The target is a HEPN domain-containing protein from Thermoproteota.

Target sequence: MEYLKENAEYFEKKAREAFEEGVYNFTLFFAEQALQLYIKYILVKTIGDYPKTHSFSTLFQILAEIIDSAYEFYDKYSELFELLEDAYITVRYFGRKYSKTTAEKILRLIDEFKEVFDKWL

Starting nanobody, numbered sequentially along the chain: EVQLVESGGGLVQPGGSLRLSCAASGGTSGLRVMGWFRQAPGKEREFVAAIVVLARFTAYADSVKGRFTISADNSKNTAYLQMNSLKPEDTAVYYCAKYNEYEWSDWGQGTLVTVSS

The predicted pose of the binder on its target:
Amino acid sequence: MEYLKENAEYFEKKAREAFEEGVYNFTLFFAEQALQLYIKYILVKTIGDYPKTHSFSTLFQILAEIIDSAYEFYDKYSELFELLEDAYITVRYFGRKYSKTTAEKILRLIDEFKEVFDKWL
Amino acid sequence: EVQLVESGGGLVQPGGSLRLSCAASGGTSGLRVMGWFRQAPGKEREFVAAIVVLARFTAYADSVKGRFTISADNSKNTAYLQMNSLKPEDTAVYYCAKYNEYEWSDWGQGTLVTVSS
Repeated sequence: MEYLKENAEYFEKKAREAFEEGVYNFTLFFAEQALQLYIKYILVKTIGDYPKTHSFSTLFQILAEIIDSAYEFYDKYSELFELLEDAYITVRYFGRKYSKTTAEKILRLIDEFKEVFDKWL
Repeated sequence: EVQLVESGGGLVQPGGSLRLSCAASGGTSGLRVMGWFRQAPGKEREFVAAIVVLARFTAYADSVKGRFTISADNSKNTAYLQMNSLKPEDTAVYYCAKYNEYEWSDWGQGTLVTVSS
């Protein structure tokens, strides 16, 4: 269980390092991994398991039944979560590049996520 | 305030089956996140299974995977634990609870399951 949180923190650190190096495609790639693992950590901590998926919509569908604020959080940031899902594929297989502005929004998404879900992390 | 009442416990032989029920009353909404826990004599209460009803997601302790099935019926405001292939180490008082965002709460009084040859 704690390895999920430790790995999420490692990927977040890597996302921020990639941002400082100007490698924004990897900022998104590492941020996707961090948020996936943070959510899965919360699910294990609360209900003992998580689904084997990379779909943020699926993860938040479950999380929203456990934590009321999760629905509004996903709804507010759904376009960014969709972008992260795309980046998981496009960075790995197609070398897609993303803007600095997009990467900044993604790093703020991590900050907002950790603030809203602080009680479960 | 939700009140939970467990039933269906009893004495069963190893390899047998039991179905536990957790009837909920006093709430204003249907079942959302329900769990089953158990406590053997001299041990801490341990997680057995959980269900996130609307998302249809179920989770199980490793020790019961493949043998136990959690389900819920909102028309009856009742959660269930189907226990198959029971073993002596499944002997415990079984409790149901509701998750309230922060913790498992509204614990029932428990139902005793004894698995003995």

All structures and effects described here are computed, and none has been confirmed by experiment.

The first candidate changes the binder's Leu54 to Arg in CDR2 and Glu101 to Gln in CDR3. The predicted effect is positive, and it replaces the starting design as the reference. Leu54 only rests against target Glu65, whereas Arg keeps that contact and adds a salt bridge. Glu101 holds a negative charge close to target Asp68. Gln removes it while preserving the hydrogen bonds to the Asp68 backbone and, through its own main chain, to target Trp120. Both mutations plausibly suit this acidic surface, though their contributions cannot be separated.

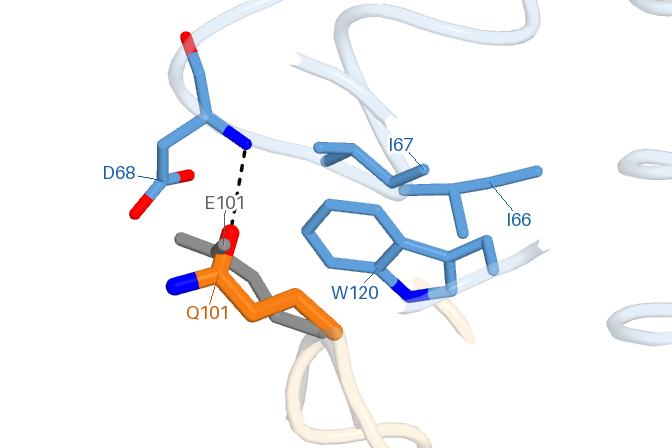
Glu101 to Gln beside target Ile66, Ile67, Asp68 and Trp120, with the old side chain gray, the new one orange and target residues blue. These views use one predicted model apiece and draw its polar contacts as dashes; the text follows the consensus of the predictions, so the two can differ.

With Gln101 to Ala and Trp104 to Tyr, both in CDR3, the modelled interaction gets much weaker. In the reference, Trp104 hydrogen-bonds to the backbone of target Thr46 and leans on Ile47. Tyr places its donor differently, and Ala lacks the amide of Gln101. The complex has no reliable pose, and either mutation could be responsible.

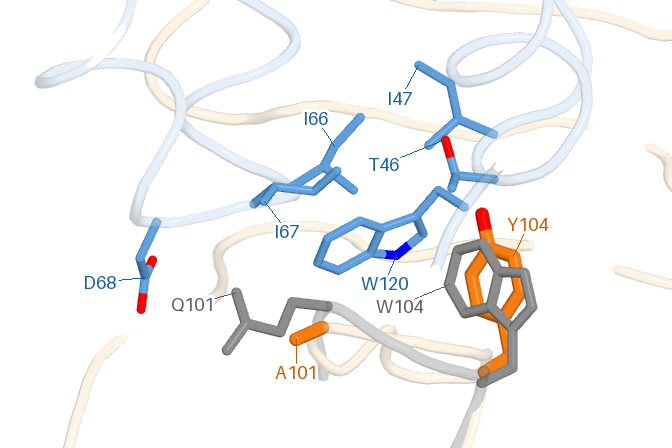
Gln101 to Ala and Trp104 to Tyr, with target Thr46, Ile47, Asp68 and Trp120.

Arg32 to Glu, in CDR1, has a negative predicted effect. The arginine forms salt bridges with target Glu65 and Asp68 and hydrogen-bonds to the backbone of Ala64 and Glu65. Glutamate keeps no steady contact, as one would expect of a carboxylate facing acidic neighbours.

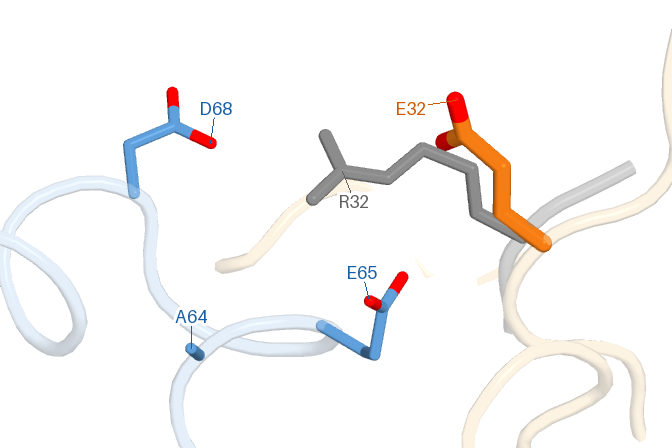
Arg32 to Glu near target Ala64, Glu65 and Asp68.

Pairing Ala59 to Tyr in CDR2 with Gln101 to Leu is predicted to be severely damaging. Ala59 sits against target Asp49, where a large ring may not fit, and Leu101 would offer no polar side chain to the Asp68 region. With the binder's placement now uncertain, both explanations remain guesses.

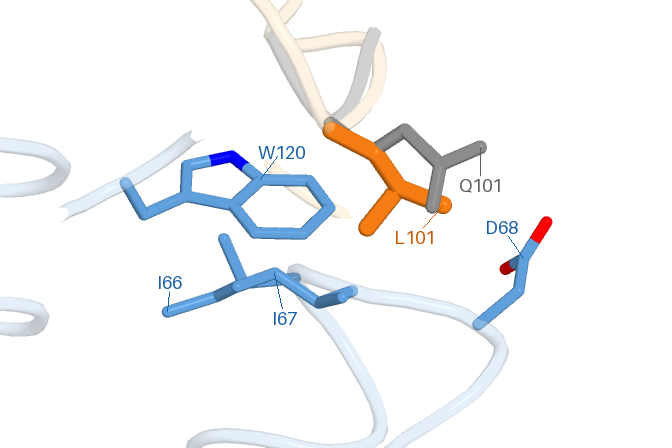
Gln101 to Leu laid onto the reference pose, beside target Ile66, Ile67, Asp68 and Trp120.

Tyr99 to Gly, in CDR3, makes the modelled interaction far weaker. The tyrosine ring lies against target Thr46 and Ile66, and without it no convincing complex emerges. Glycine probably leaves a gap there and may also loosen the loop.

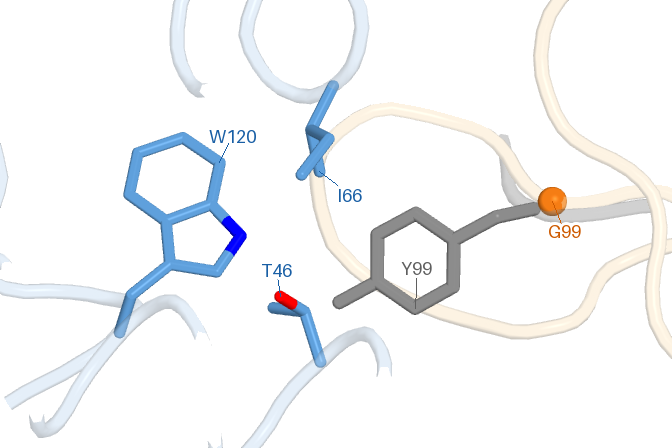
Tyr99 to Gly laid onto the reference pose, with target Thr46, Ile66 and Trp120.

For Tyr102 to Asn, also in CDR3, the predicted effect is negative. Tyr packs against target Lys119 and Trp120, while Asn makes only a hydrogen bond to Lys119. Elsewhere the binder gains a salt bridge from its Lys65 to target Asp49 and hydrogen bonds from Tyr99 to Trp120 and Gln101 to Asp68, but Arg32 loses its bond to the Ala64 backbone. The new polar contacts apparently do not make up for this and the missing ring.

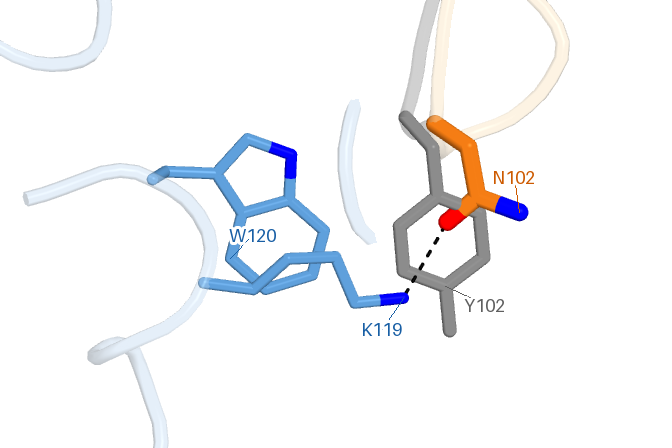
Tyr102 to Asn against target Lys119 and Trp120.

Val33 to Leu in CDR1, together with Phe57 to His in CDR2, has a strongly negative predicted effect. Val33 touches target Ile66, and Phe57 nestles among target Ile47, Asp49, Tyr50, Pro51 and Ile62. The pose becomes unreliable, and this candidate alone cannot distinguish crowding by Leu from the greater polarity of His.

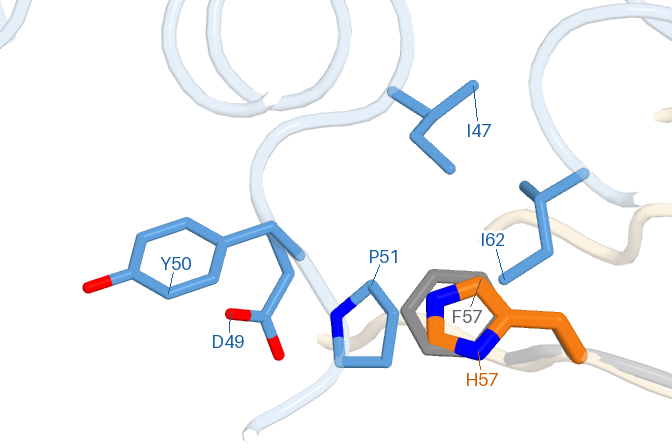
Phe57 to His among target Ile47, Asp49, Tyr50, Pro51 and Ile62.

Phe57 to His by itself is predicted to be very damaging, again leaving no trustworthy pose. This mutation is therefore enough to account for the previous result, and Leu33 remains unjudged. A smaller, polar ring seems a poor substitute in this largely hydrophobic pocket.

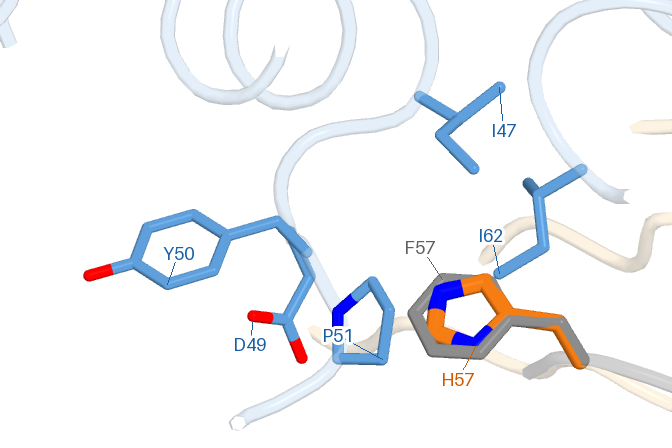
Phe57 to His as a single mutation, with target Ile47, Asp49, Tyr50, Pro51 and Ile62.

The next candidate combines Arg32 to Ile with Val52 to Ala in CDR2, and the modelled interaction weakens sharply. Ile cannot reproduce the arginine's salt bridges, and Ala trims a side chain that packs against target Ile62, Glu65 and Ile66. No well-defined complex remains to show which loss matters more.

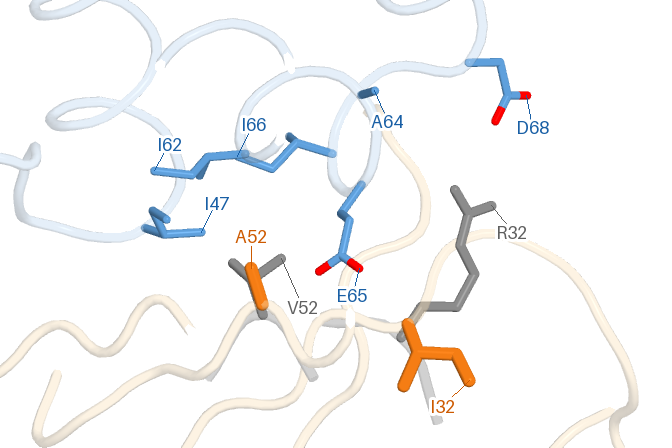
Arg32 to Ile and Val52 to Ala, with target Ile62, Ala64, Glu65, Ile66 and Asp68.

Tyr99 to Glu is predicted to be damaging. The binder adopts a different pose, in which Glu99 touches target Ile89 instead of Thr46 and Ile66. I infer that a carboxylate is unwelcome at the original site, so the new contact should not be read as a gain.

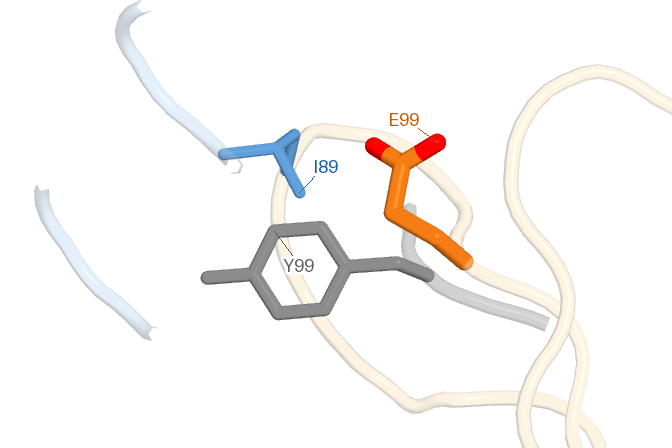
Tyr99 to Glu near target Ile89, with the old binder laid onto the new pose.

Ala55 to Val and Phe57 to Tyr, both in CDR2, are predicted to be tolerated, with no real change, so the reference stays. Val55 keeps the contact with target Ile62 and reaches Gln61. Tyr57 retains most of the ring's packing and hydrogen-bonds to the backbone of target Tyr50. Target Asp49 loses its contacts with binder positions 57 and 59 but gains a salt bridge to binder Lys65. The pocket seems to accept a hydroxyl when the six-membered ring is preserved.

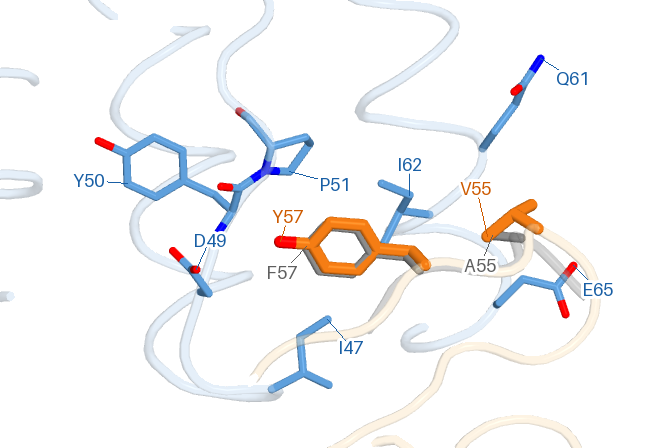
Ala55 to Val and Phe57 to Tyr, with target Ile47, Asp49, Tyr50, Pro51, Gln61 and Ile62.

When Arg54 to Ser accompanies Phe57 to Gly, the predicted effect is strongly negative. Ser gives up the salt bridge to target Glu65, Gly leaves nothing to fill the pocket, and the binder finds no definite position. Given the histidine result, I suspect the missing ring, but Ser54 is not tested alone.

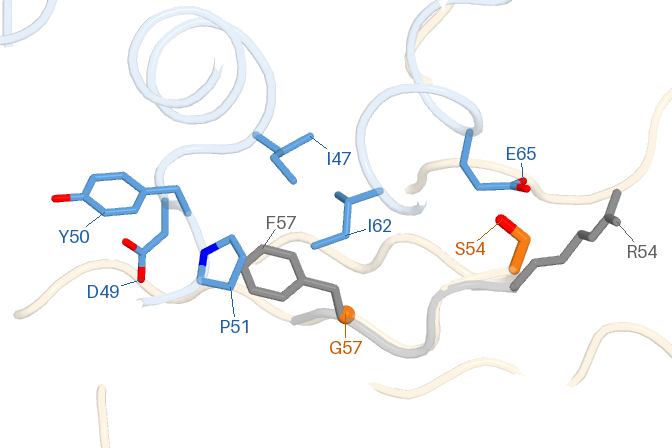
Arg54 to Ser and Phe57 to Gly laid onto the reference pose, with target Ile47, Tyr50, Pro51, Ile62 and Glu65.

Arg32 to Ala with Tyr99 to Asn leaves the modelled interaction much weaker. The pair removes both the charge facing target Glu65 and Asp68 and the ring lying on Thr46 and Ile66. The resulting pose is too uncertain to interpret, although both positions have already proved sensitive.

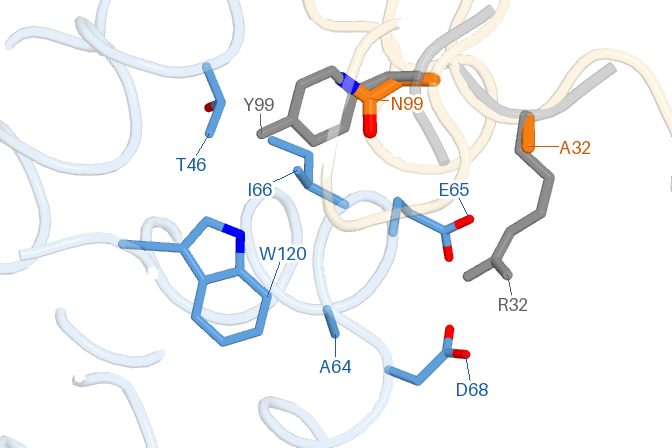
Arg32 to Ala and Tyr99 to Asn laid onto the reference pose, with target Thr46, Glu65, Ile66 and Asp68.

Tyr99 to Arg is predicted to be highly advantageous, and this candidate becomes the reference, carrying Arg54 and Gln101 with it. Arg99 still packs against target Thr46 and now hydrogen-bonds to its backbone. A long side chain ending in a donor may be what this site prefers, which would fit the poorer results with Gly, Glu and Asn. Yet binder positions 33, 52 and 99 all lose contact with target Ile66, and Arg32 loses its salt bridge to Asp68, so the contacts do not fully explain the size of the gain.

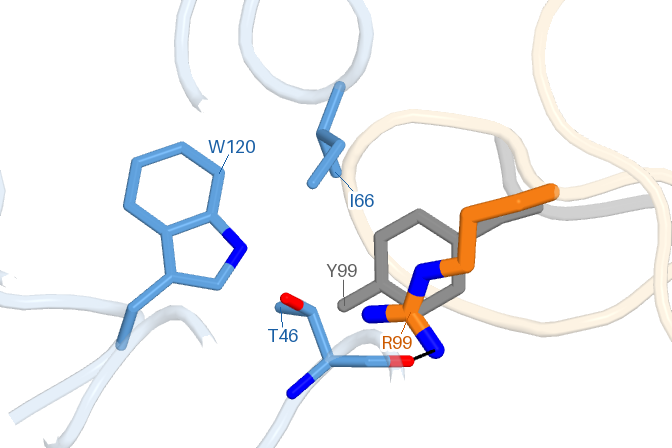
Tyr99 to Arg beside target Thr46, Ile66 and Trp120.

Phe57 to Lys, combined with the reversion Arg99 to Tyr, is predicted to be severely damaging. The reversion forfeits the new bond to target Thr46, but the previous reference docks well enough with Tyr99. The loss of any dependable pose therefore points to Lys57, presumably because a flexible, charged chain cannot replace a ring between target Ile47 and Ile62.

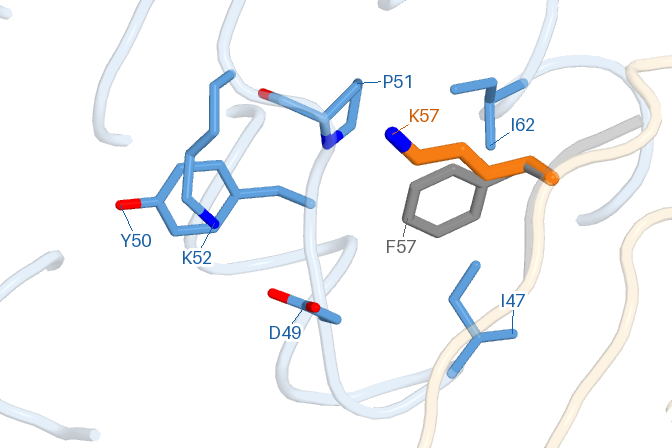
Phe57 to Lys laid onto the reference pose, with target Ile47, Asp49, Tyr50, Pro51 and Ile62.

With Phe57 to Leu and Trp104 to His, the modelled interaction gets far weaker. Leu is hydrophobic but lacks the flat face that Phe presents to the pocket. His offers less surface to target Ile47 than Trp and may not reach the Thr46 backbone. The docking is unresolved, and the blame cannot be divided.

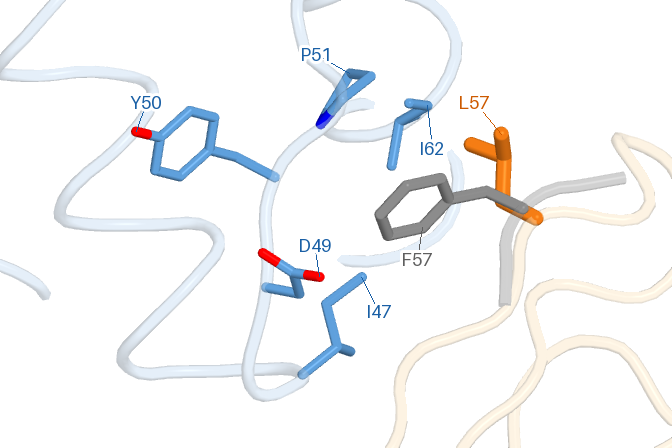
Phe57 to Leu laid onto the reference pose, among target Ile47, Asp49, Tyr50, Pro51 and Ile62.

Ala59 to Lys plus Gln101 to Asp has a large negative predicted effect. Lys might in principle pair with target Asp49, but it is much bulkier than Ala. Asp101 restores a negative charge near target Asp68, on a shorter side chain than the original Glu. No credible pose is available to check either idea.

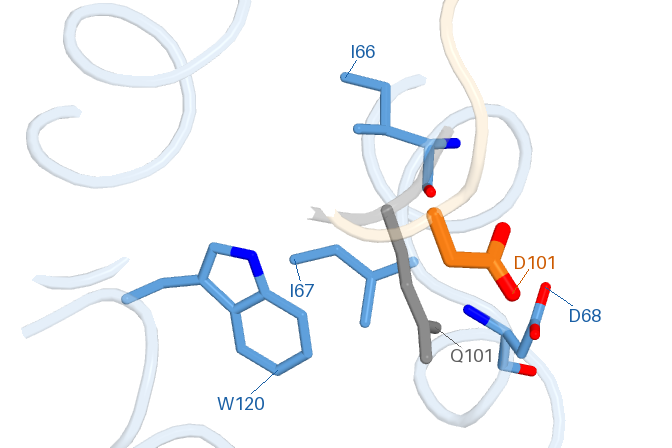
Gln101 to Asp laid onto the reference pose, beside target Ile66, Ile67, Asp68 and Trp120.

Arg32 to Lys with Asn100 to Asp, in CDR3, is predicted to be essentially neutral, and the reference is kept. Lys32 only grazes target Glu65, without the arginine's salt bridge or its hydrogen bond to the Ala64 backbone. Position 100 just brushes target Ile66 as either Asn or Asp. The contacts do not explain why so little changes, though a positive charge at 32 may matter more than its exact bonds.

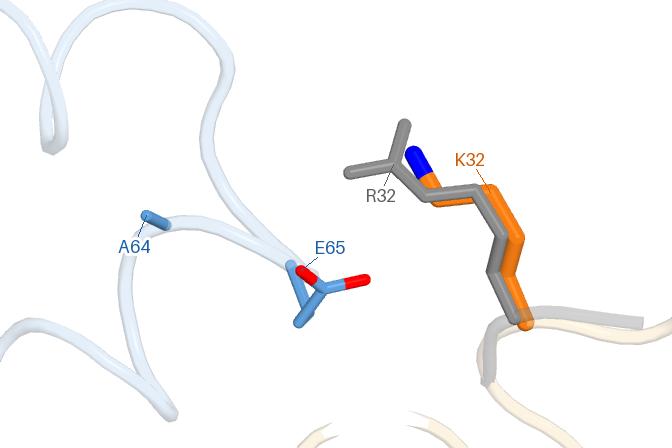
Arg32 to Lys near target Ala64 and Glu65.

The best design overall carries Leu54 to Arg, Tyr99 to Arg and Glu101 to Gln. Its modelled interaction is much stronger than that of the starting nanobody, and its interface is predicted with confidence.

Final sequence: EVQLVESGGGLVQPGGSLRLSCAASGGTSGLRVMGWFRQAPGKEREFVAAIVVRARFTAYADSVKGRFTISADNSKNTAYLQMNSLKPEDTAVYYCAKRNQYEWSDWGQGTLVTVSS

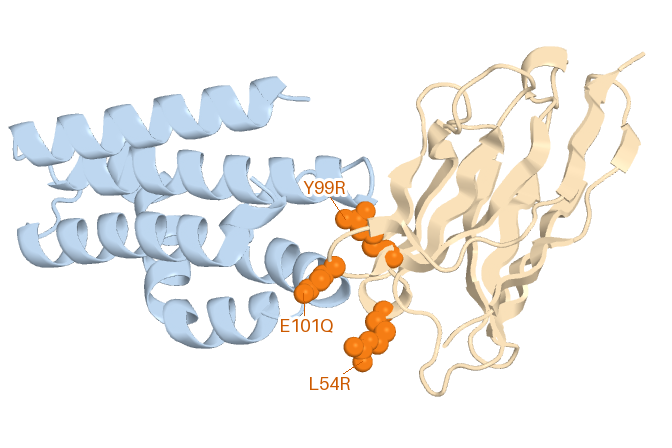
The whole final complex, with the target pale blue, the binder pale orange and the side chains that differ from the start as orange spheres.

For this target, the predictions favor a binder that combines aromatic packing with positive charge. Binder position 57 needs Phe, or perhaps Tyr, in the pocket around target Ile47, Tyr50, Pro51 and Ile62. Position 99 does best as Arg, bonded to the backbone of target Thr46, and Tyr102 is preferred over Asn against target Lys119 and Trp120. Trp104 also bonds to the Thr46 backbone and is worth keeping, although it is only ever replaced alongside another mutation.

On the acidic patch formed by target Glu65 and Asp68, the favored arrangement is Arg or possibly Lys at binder position 32, Arg at 54 and neutral Gln at 101, the last two supported as a pair. The binder's small Val33, Val52, Ala55 and Ala59 complete the packing, with room for Val at 55.

The predictions argue against acidic side chains at 32, 99 and probably 101, against shortening 99 or 102, and against giving up the six-membered ring at 57. Enlarging Ala59 is also suspect, though that evidence comes only from double mutants.